Mutating a minibinder against the Arp2/3 complex 41 kDa subunit

The starting design is an 85-residue minibinder that lays a helix and several strands against its target, the Arp2/3 complex 41 kDa subunit from Rotaria.

Target sequence: MTEVHSFGNLPVIAHAWNKDRTQIAVSLGKNDVRIYQKQAGKWRLIHTLSEHLSRILAIDWAPTTNRIVSASADYNAYVWSFENNVWKQQMVELQRTSRAVCRAKWSPNENKFAIGSSDKNVGICYYETEQRFWAAEMIKKNQNQLLLVLHGIQIIN

Starting design: SVFDAVEAQARAALAAAEAENPDIRIRYIPGSGEWNVIETEDGGYIIILRFRIEVEDADGDVTTYEAEYAVVIPPADVPNADFRR

Here is the predicted structure of the unmutated complex.
């Protein structure tokens, strides 16, 4: 058993970089996503994304489309798009989940993303163009990367 | 120091993930660590360790990943933190 001096060294469960790593989205144990931008060698808070009702558990930032997905212990996920200097949100319709959403990852084409819940279910989320919302199709998979995320390790590539 | 503690936490998290999945072995690549330190507006800090790992599956195939582990130091704990590297 490793003893660490506890001075509030809390894992940041969710963070994501934009394409050029000039901005970072983080959750600091609260229900919002905070976006910091590096300006002249210092980091400044430039946006706060506030829709979730509980702790953020996952964030992913799509580098090409510049969309962010956030997922939370409130059983919800949101897709955020940057428009007219503000982040606009769309809720993802998550059916048949009664567990916190603890993982979110964009596909390489950024037209869909995967979500994971604490009960090891996996969902594929896509935009339903006829009904104009993000929908999820839940499946069961055993994924090694999900275990790393549950322990606070985020895979970058 | 804070940096030593964060690396120890990241390695412990890797070990815990490995222990929960007997089909994989996870190795932290020595010397791969890179740091980012972000002072938050309330006087706290976000410390981010970027590092590399090798994951060997049950078939013996090894994949190298870039990974990050992040911690927050709330403002109240900053006076007790040692930021020397």
């Amino acid at each position: 058993m490793t003893e660490v001096h506890s001075f509030g060294n809390l894992p940041v469960i969710a963070h994501a970089w934009n394409k050029d790593r000039t901005q970072i989205a983080v959750s600091l144990g609260k229900n919002d996503v905070r976006i910091y931008q590096k300006q002249a060698g210092k980091w400044r808070l430039i946006h706060t994304l506030s829709e979730h009702l509980s702790r953020i558990l996952a964030i992913d930032w799509a580098p090409t489309t510049n969309r962010i997905v956030s997922a939370s212990a409130d059983y919800n996920a949101y897709v955020w798009s940057f428009e007219n200097n503000v982040w606009k949100q769309q809720m993802v319709e998550l059916q048949r989940t009664s567990r916190a959403v603890c993982r979110a990852k964009w596909s390489p084409n950024e037209n869909k993303f995967a979500i994971g819940s604490s009960d090891k279910n996996v969902g594929i989320c896509y935009y339903e163009t006829e009904q104009r919302f993000w929908a999820a199709e839940m499946i069961k998979k055993n994924q090694n990367q999900l275990l790393l995320v549950l322990h606070g390790i985020q895979i970058i590539n | 120091s804070v940096f030593d503690a964060v690396e120890a936490q990241a390695r412990a998290a890797l070990a815990a993930a490995e222990a929960e999945n007997p089909d994989i072995r996870i190795r932290y690549i020595p010397g791969s660590g890179e740091w980012n330190v972000i002072e938050t507006e309330d006087g706290g800090y976000i410390i981010i360790l970027r590092f590399r790992i090798e994951v060997e599956d049950a078939d013996g195939d090894v994949t190298t990943y870039e990974a990050e582990y992040a911690v927050v130091i709330p403002p109240a704990d900053v006076p007790n933190a040692d930021f020397r590297r």

The binder's fourth strand forms backbone hydrogen bonds with target Leu10, Val12, Gln154 and Ile156. Its first helix rests on target His151 and Ile153, while its second and third strands cover hydrophobic target residues including Trp17, Ile24 and Trp43.

All structures and outcomes here are computed predictions, and none has been confirmed by experiment. Each mutant is built on and compared with the best design so far, called the reference, and its mutations carry forward only if it becomes the new reference.

Q: What happens on changing binder glutamate 20 to aspartate?

A: Predicted binding is essentially unchanged. The shorter acidic side chain still hydrogen bonds from the first helix to target His151, so glutamate's extra reach seems unnecessary.

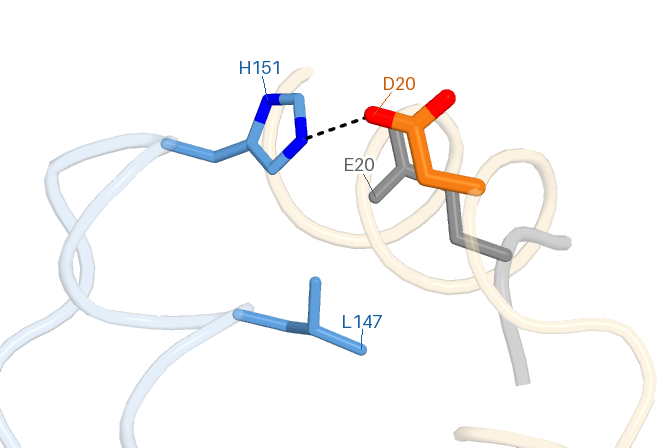
Binder glutamate 20 (gray) to aspartate (orange), with target Leu147 and His151 (blue). Throughout, dashed lines are the polar contacts of just the one model drawn; the text follows the consensus of the predictions, so the two can differ.

Q: What about binder valine 72 to tyrosine?

A: Predicted affinity is higher, and this mutant becomes the reference. This fourth-strand position keeps its backbone hydrogen bond with target Leu10, but its packing moves from Leu10 to target Leu28. The long aromatic side chain probably reaches hydrophobic surface that valine cannot.

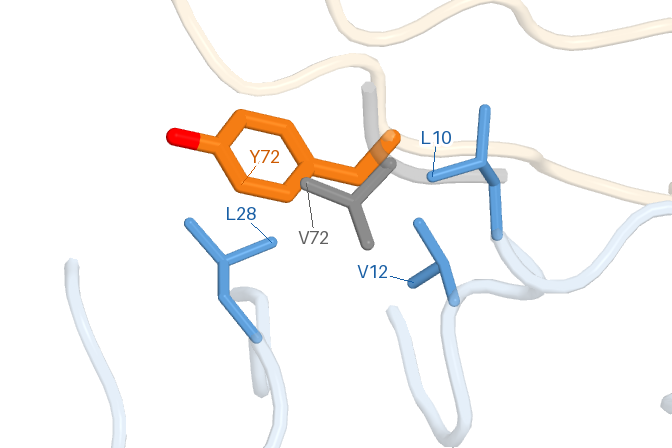
Binder valine 72 to tyrosine, with target Leu10, Val12 and Leu28.

Q: How does binder alanine 17 to valine fare?

A: Predicted binding stays about the same. Both residues sit against target Leu147, Leu148 and His151, so the extra bulk on the helix finds no new partner.

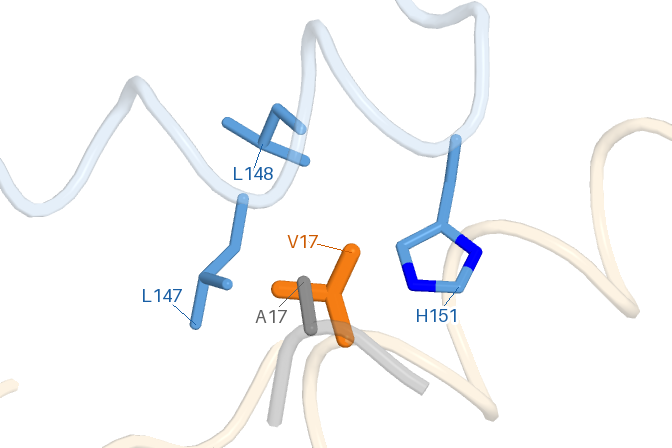
Binder alanine 17 to valine, with target Leu147, Leu148 and His151.

Q: What follows from changing binder alanine 10 to leucine, glutamate 41 to tryptophan and isoleucine 48 to tyrosine?

A: Predicted binding is greatly reduced, and the mutant cannot be placed reliably on the target. In the reference, Ala10 grazes target Ile153, Glu41 forms a salt bridge with target Arg44, and Ile48 lies against target Trp17. Three larger side chains may crowd the interface, but none can be blamed individually.

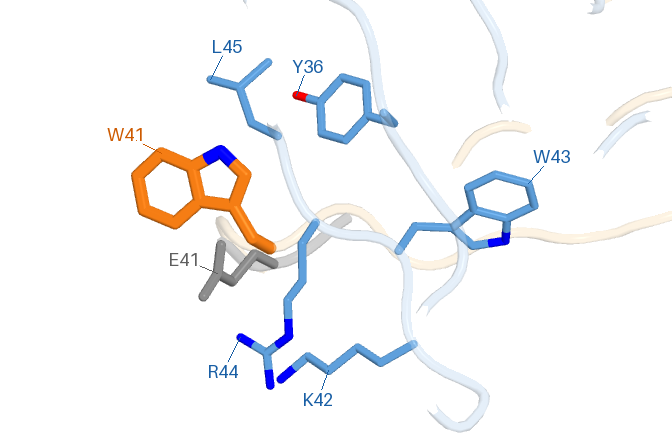
Binder glutamate 41 to tryptophan, overlaid on the reference pose, with target Tyr36, Trp43 and Arg44.

Q: What does binder glutamate 20 to lysine do?

A: It is expected to enhance affinity, and Lys20 enters the reference. The hydrogen bond to target His151 disappears and lysine finds no lasting partner, while binder Glu66 gains a backbone hydrogen bond to target Asn157. The local contacts do not explain the gain.

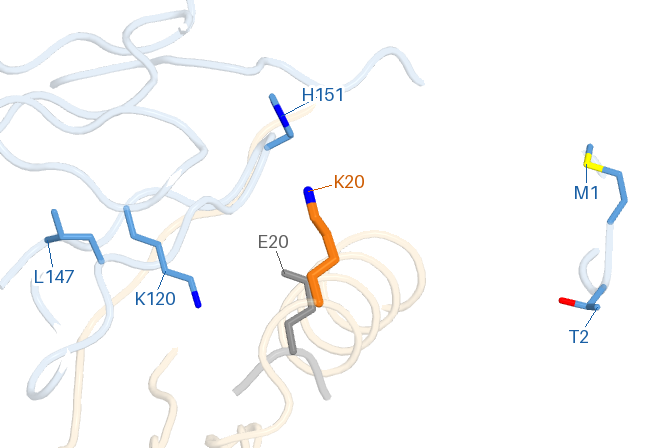
Binder glutamate 20 to lysine, with target residues including Lys120, Leu147 and His151.

Q: And binder glutamate 68 to proline?

A: Predicted affinity is about level. Glu68 hydrogen bonds to target His15 and Trp17, forms a salt bridge with target Arg21 and pairs with the backbone of target Gln154. Proline, lacking both charge and a backbone NH, simply rests on His15, and the binder shifts. The contacts leave unclear why these losses cost so little.

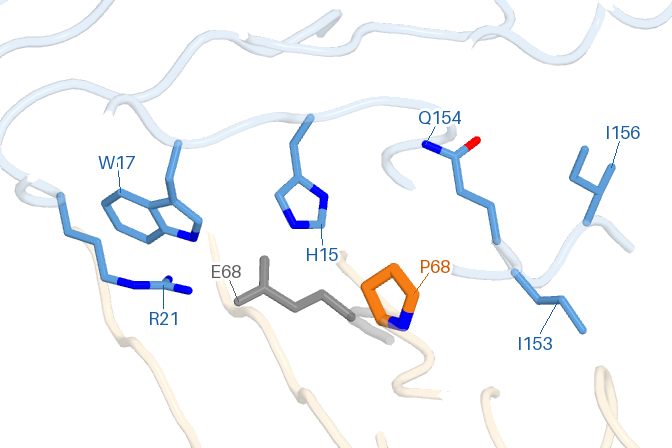
Binder glutamate 68 to proline, with target His15, Trp17, Arg21 and Gln154.

Q: What comes of binder alanine 17 to valine, lysine 20 to aspartate and alanine 70 to proline?

A: Predicted binding is improved, and all three carry forward. Val17 meets target Leu147, Leu148 and His151, and Asp20 restores the hydrogen bond to His151. Position 70 switches its backbone hydrogen bond from target Val12 to Ile13, with proline nestling against target Ile13 and His15. Since Val17 and Asp20 were each neutral in earlier references, a reseated fourth strand is a plausible cause, though Pro70 is not tested alone.

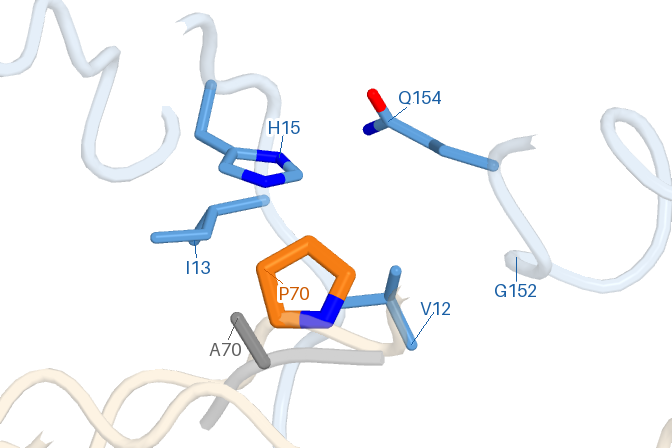
Binder alanine 70 to proline, with target Val12, Ile13 and His15.

Q: What is the effect of binder valine 71 to isoleucine?

A: Predicted binding hardly moves. The larger side chain still touches target Leu10 and Val12 but leaves Pro11, suggesting that either branched hydrophobic residue suits this strand position.

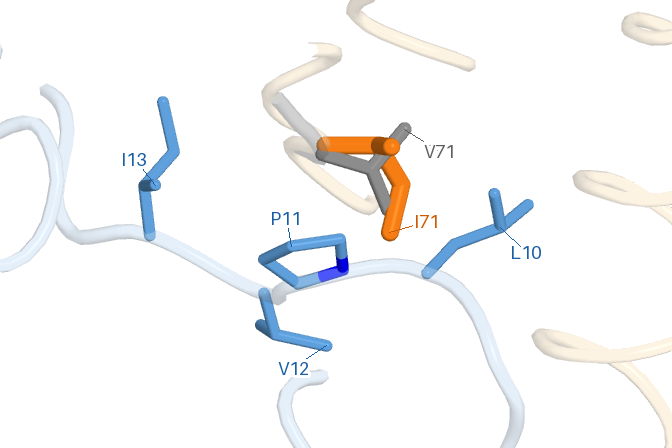
Binder valine 71 to isoleucine, with target Leu10, Pro11, Val12 and Ile13.

Q: How about binder serine 1 to aspartate, alanine 13 to arginine and valine 71 to alanine?

A: Predicted affinity is lower. Position 1 has no stable target contact either way, and Arg13 keeps alanine's contacts with target His151 and Ile153. Ala71 only brushes target Leu10 and Ile13, whereas valine covered Leu10, Pro11 and Val12. Lost hydrophobic packing may be responsible, although the bulky, charged arginine could contribute.

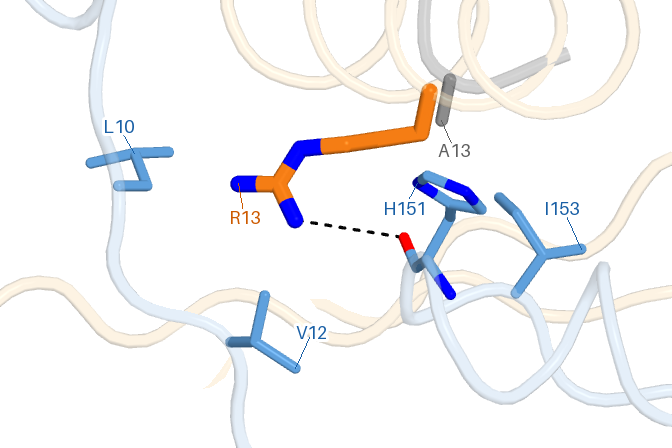
Binder alanine 13 to arginine, with target Leu10, Val12, His151 and Ile153.

Q: What results from binder aspartate 20 to tyrosine, isoleucine 38 to methionine and glutamate 41 to arginine?

A: The combination is expected to reduce affinity sharply. Tyr20 touches target His151 without a hydrogen bond, and Met38 trades target Tyr36 for Trp17. Loop residue Glu41 had a salt bridge with target Arg34 and a hydrogen bond to Tyr36; arginine loses both and lies near target Arg44. Repulsion between positive charges may be part of the cost.

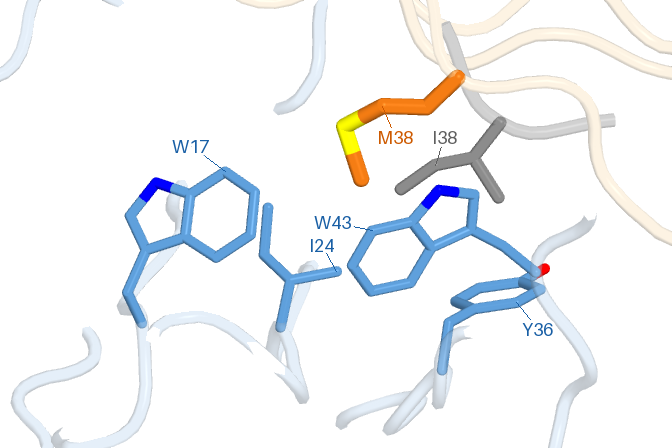
Binder isoleucine 38 to methionine, with target Trp17, Ile24, Tyr36 and Trp43.

Q: What happens with binder glutamate 41 to aspartate, isoleucine 48 to methionine and proline 70 to alanine?

A: Predicted affinity is much lower. Asp41 keeps the charge but leaves target Arg34 and Tyr36 for Trp43 and Arg44, perhaps because it is too short. Met48 retains target His15 and Trp17 and adds Ile24. Ala70 returns to target Val12, and binder Gln9 loses its hold on target Asn9 and Leu10. The rearranged loop or fourth strand could each account for the drop.

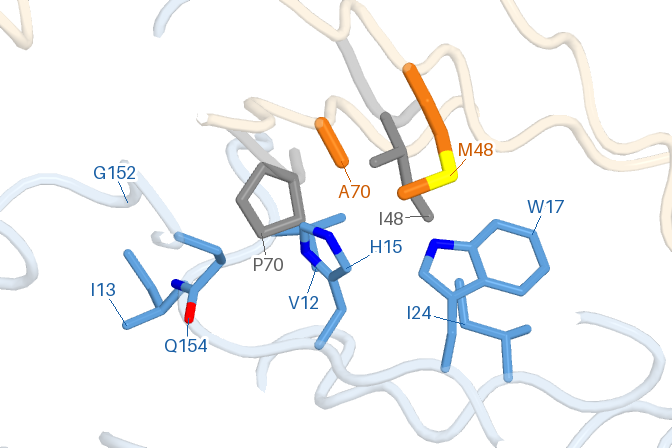
Binder proline 70 to alanine and isoleucine 48 to methionine, with target Val12, Ile13, His15, Trp17 and Ile24.

Q: What about binder leucine 49 to phenylalanine, glutamate 66 to tyrosine and valine 71 to isoleucine?

A: Together they are expected to enhance affinity, and the mutant becomes the reference. Position 49 makes no persistent target contact before or after. Tyr66 keeps glutamate's backbone pairing and packing with target Ile156, and Ile71, neutral alone, again touches target Leu10 and Val12. A ring may cover Ile156 better, or Phe49 may steady the binder's fold, but the contacts do not settle this.

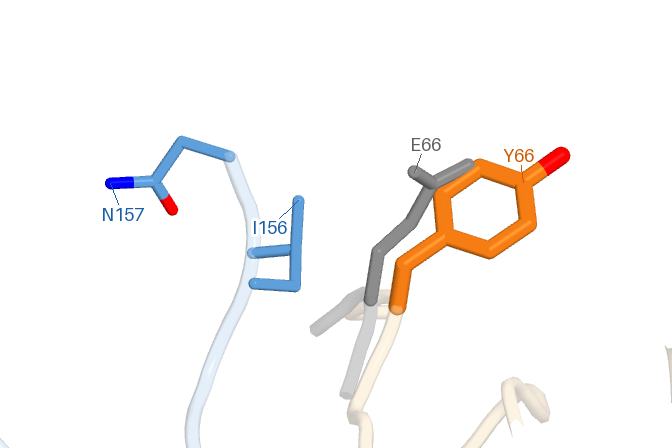
Binder glutamate 66 to tyrosine, with target Ile156 and Asn157.

Q: How do binder alanine 13 to lysine, isoleucine 38 to valine and tyrosine 69 to lysine fare?

A: Predicted binding is strongly reduced. Lys13 still meets target His151 and Ile153. The smaller Val38 keeps target Trp43 but loses Ile24 and Tyr36, and Lys69 keeps target Ile153 but loses Val12 and Gly152. Thinner packing on two largely nonpolar patches probably matters, though the mutations cannot be separated.

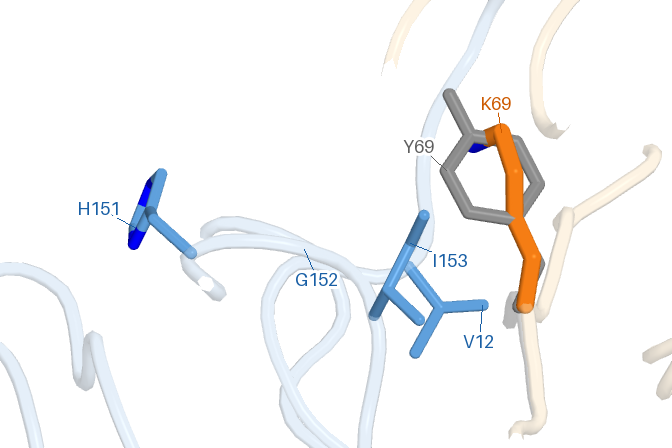
Binder tyrosine 69 to lysine, with target Val12, His151, Gly152 and Ile153.

Q: What does binder tyrosine 66 to arginine do?

A: Predicted affinity is lower. Arginine preserves the backbone pairing and packing with target Ile156 and even adds a hydrogen bond to the backbone of target Asn157, so the contacts alone do not explain the loss. An aromatic ring may suit the nonpolar Ile156 better than a flexible, charged side chain.

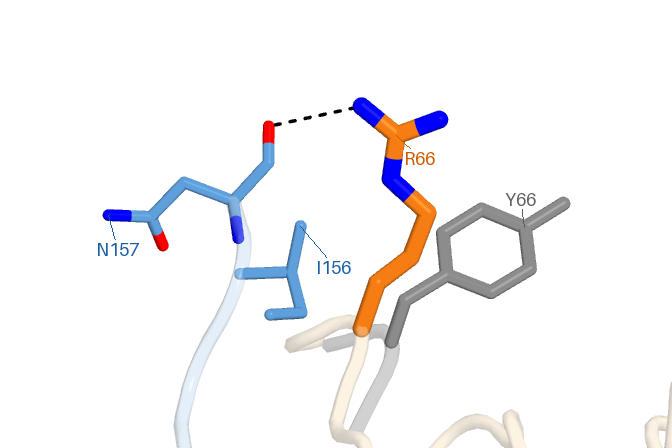
Binder tyrosine 66 to arginine, with target Ile156 and Asn157.

Q: What is the effect of binder tyrosine 72 to aspartate?

A: Predicted binding is severely reduced, with no dependable placement of the binder. Tyr72 pairs with the backbone of target Pro11 and lies against target Ile13 and Leu28. A short, charged side chain is probably a poor match for this hydrophobic patch.

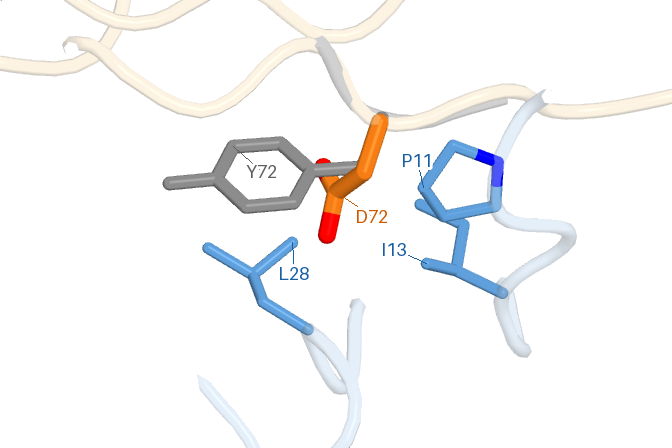
Binder tyrosine 72 to aspartate, overlaid on the reference pose, with target Pro11, Ile13 and Leu28.

The best design overall carries Val17, Asp20, Phe49, Tyr66, Pro70, Ile71 and Tyr72. Its predicted affinity is far higher than the starting design's, and its interface is modelled with confidence.

Final design: SVFDAVEAQARAALAAVEADNPDIRIRYIPGSGEWNVIETEDGGYIIIFRFRIEVEDADGDVTTYYAEYPIYIPPADVPNADFRR

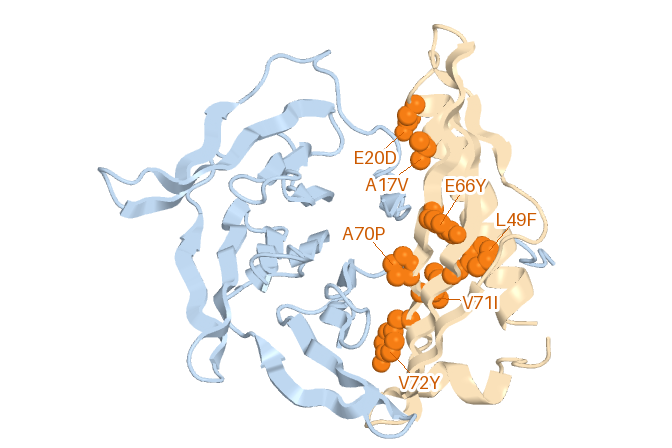
The final complex, with the target pale blue, the binder pale orange and side chains that differ from the start as orange spheres.

The predictions favor a binder whose fourth strand pairs with the target backbone and covers the nonpolar surface beside it. Single mutations support tyrosine at binder position 72, against target Ile13 and Leu28, and at 66, against target Ile156, while 71 accepts valine or isoleucine. Combined mutations suggest, less firmly, keeping binder Tyr69 and Pro70 on that strand, Ile38 against target Ile24, Tyr36 and Trp43, and Glu41 within reach of target Arg34. The polar contacts at binder positions 20 and 68 appear dispensable.

The predictions disfavor aspartate at binder position 72 and arginine at 66. With the caution due to grouped mutations, they also argue against smaller side chains at 38 and 71, lysine at 69, long basic residues at 13, and replacing Glu41.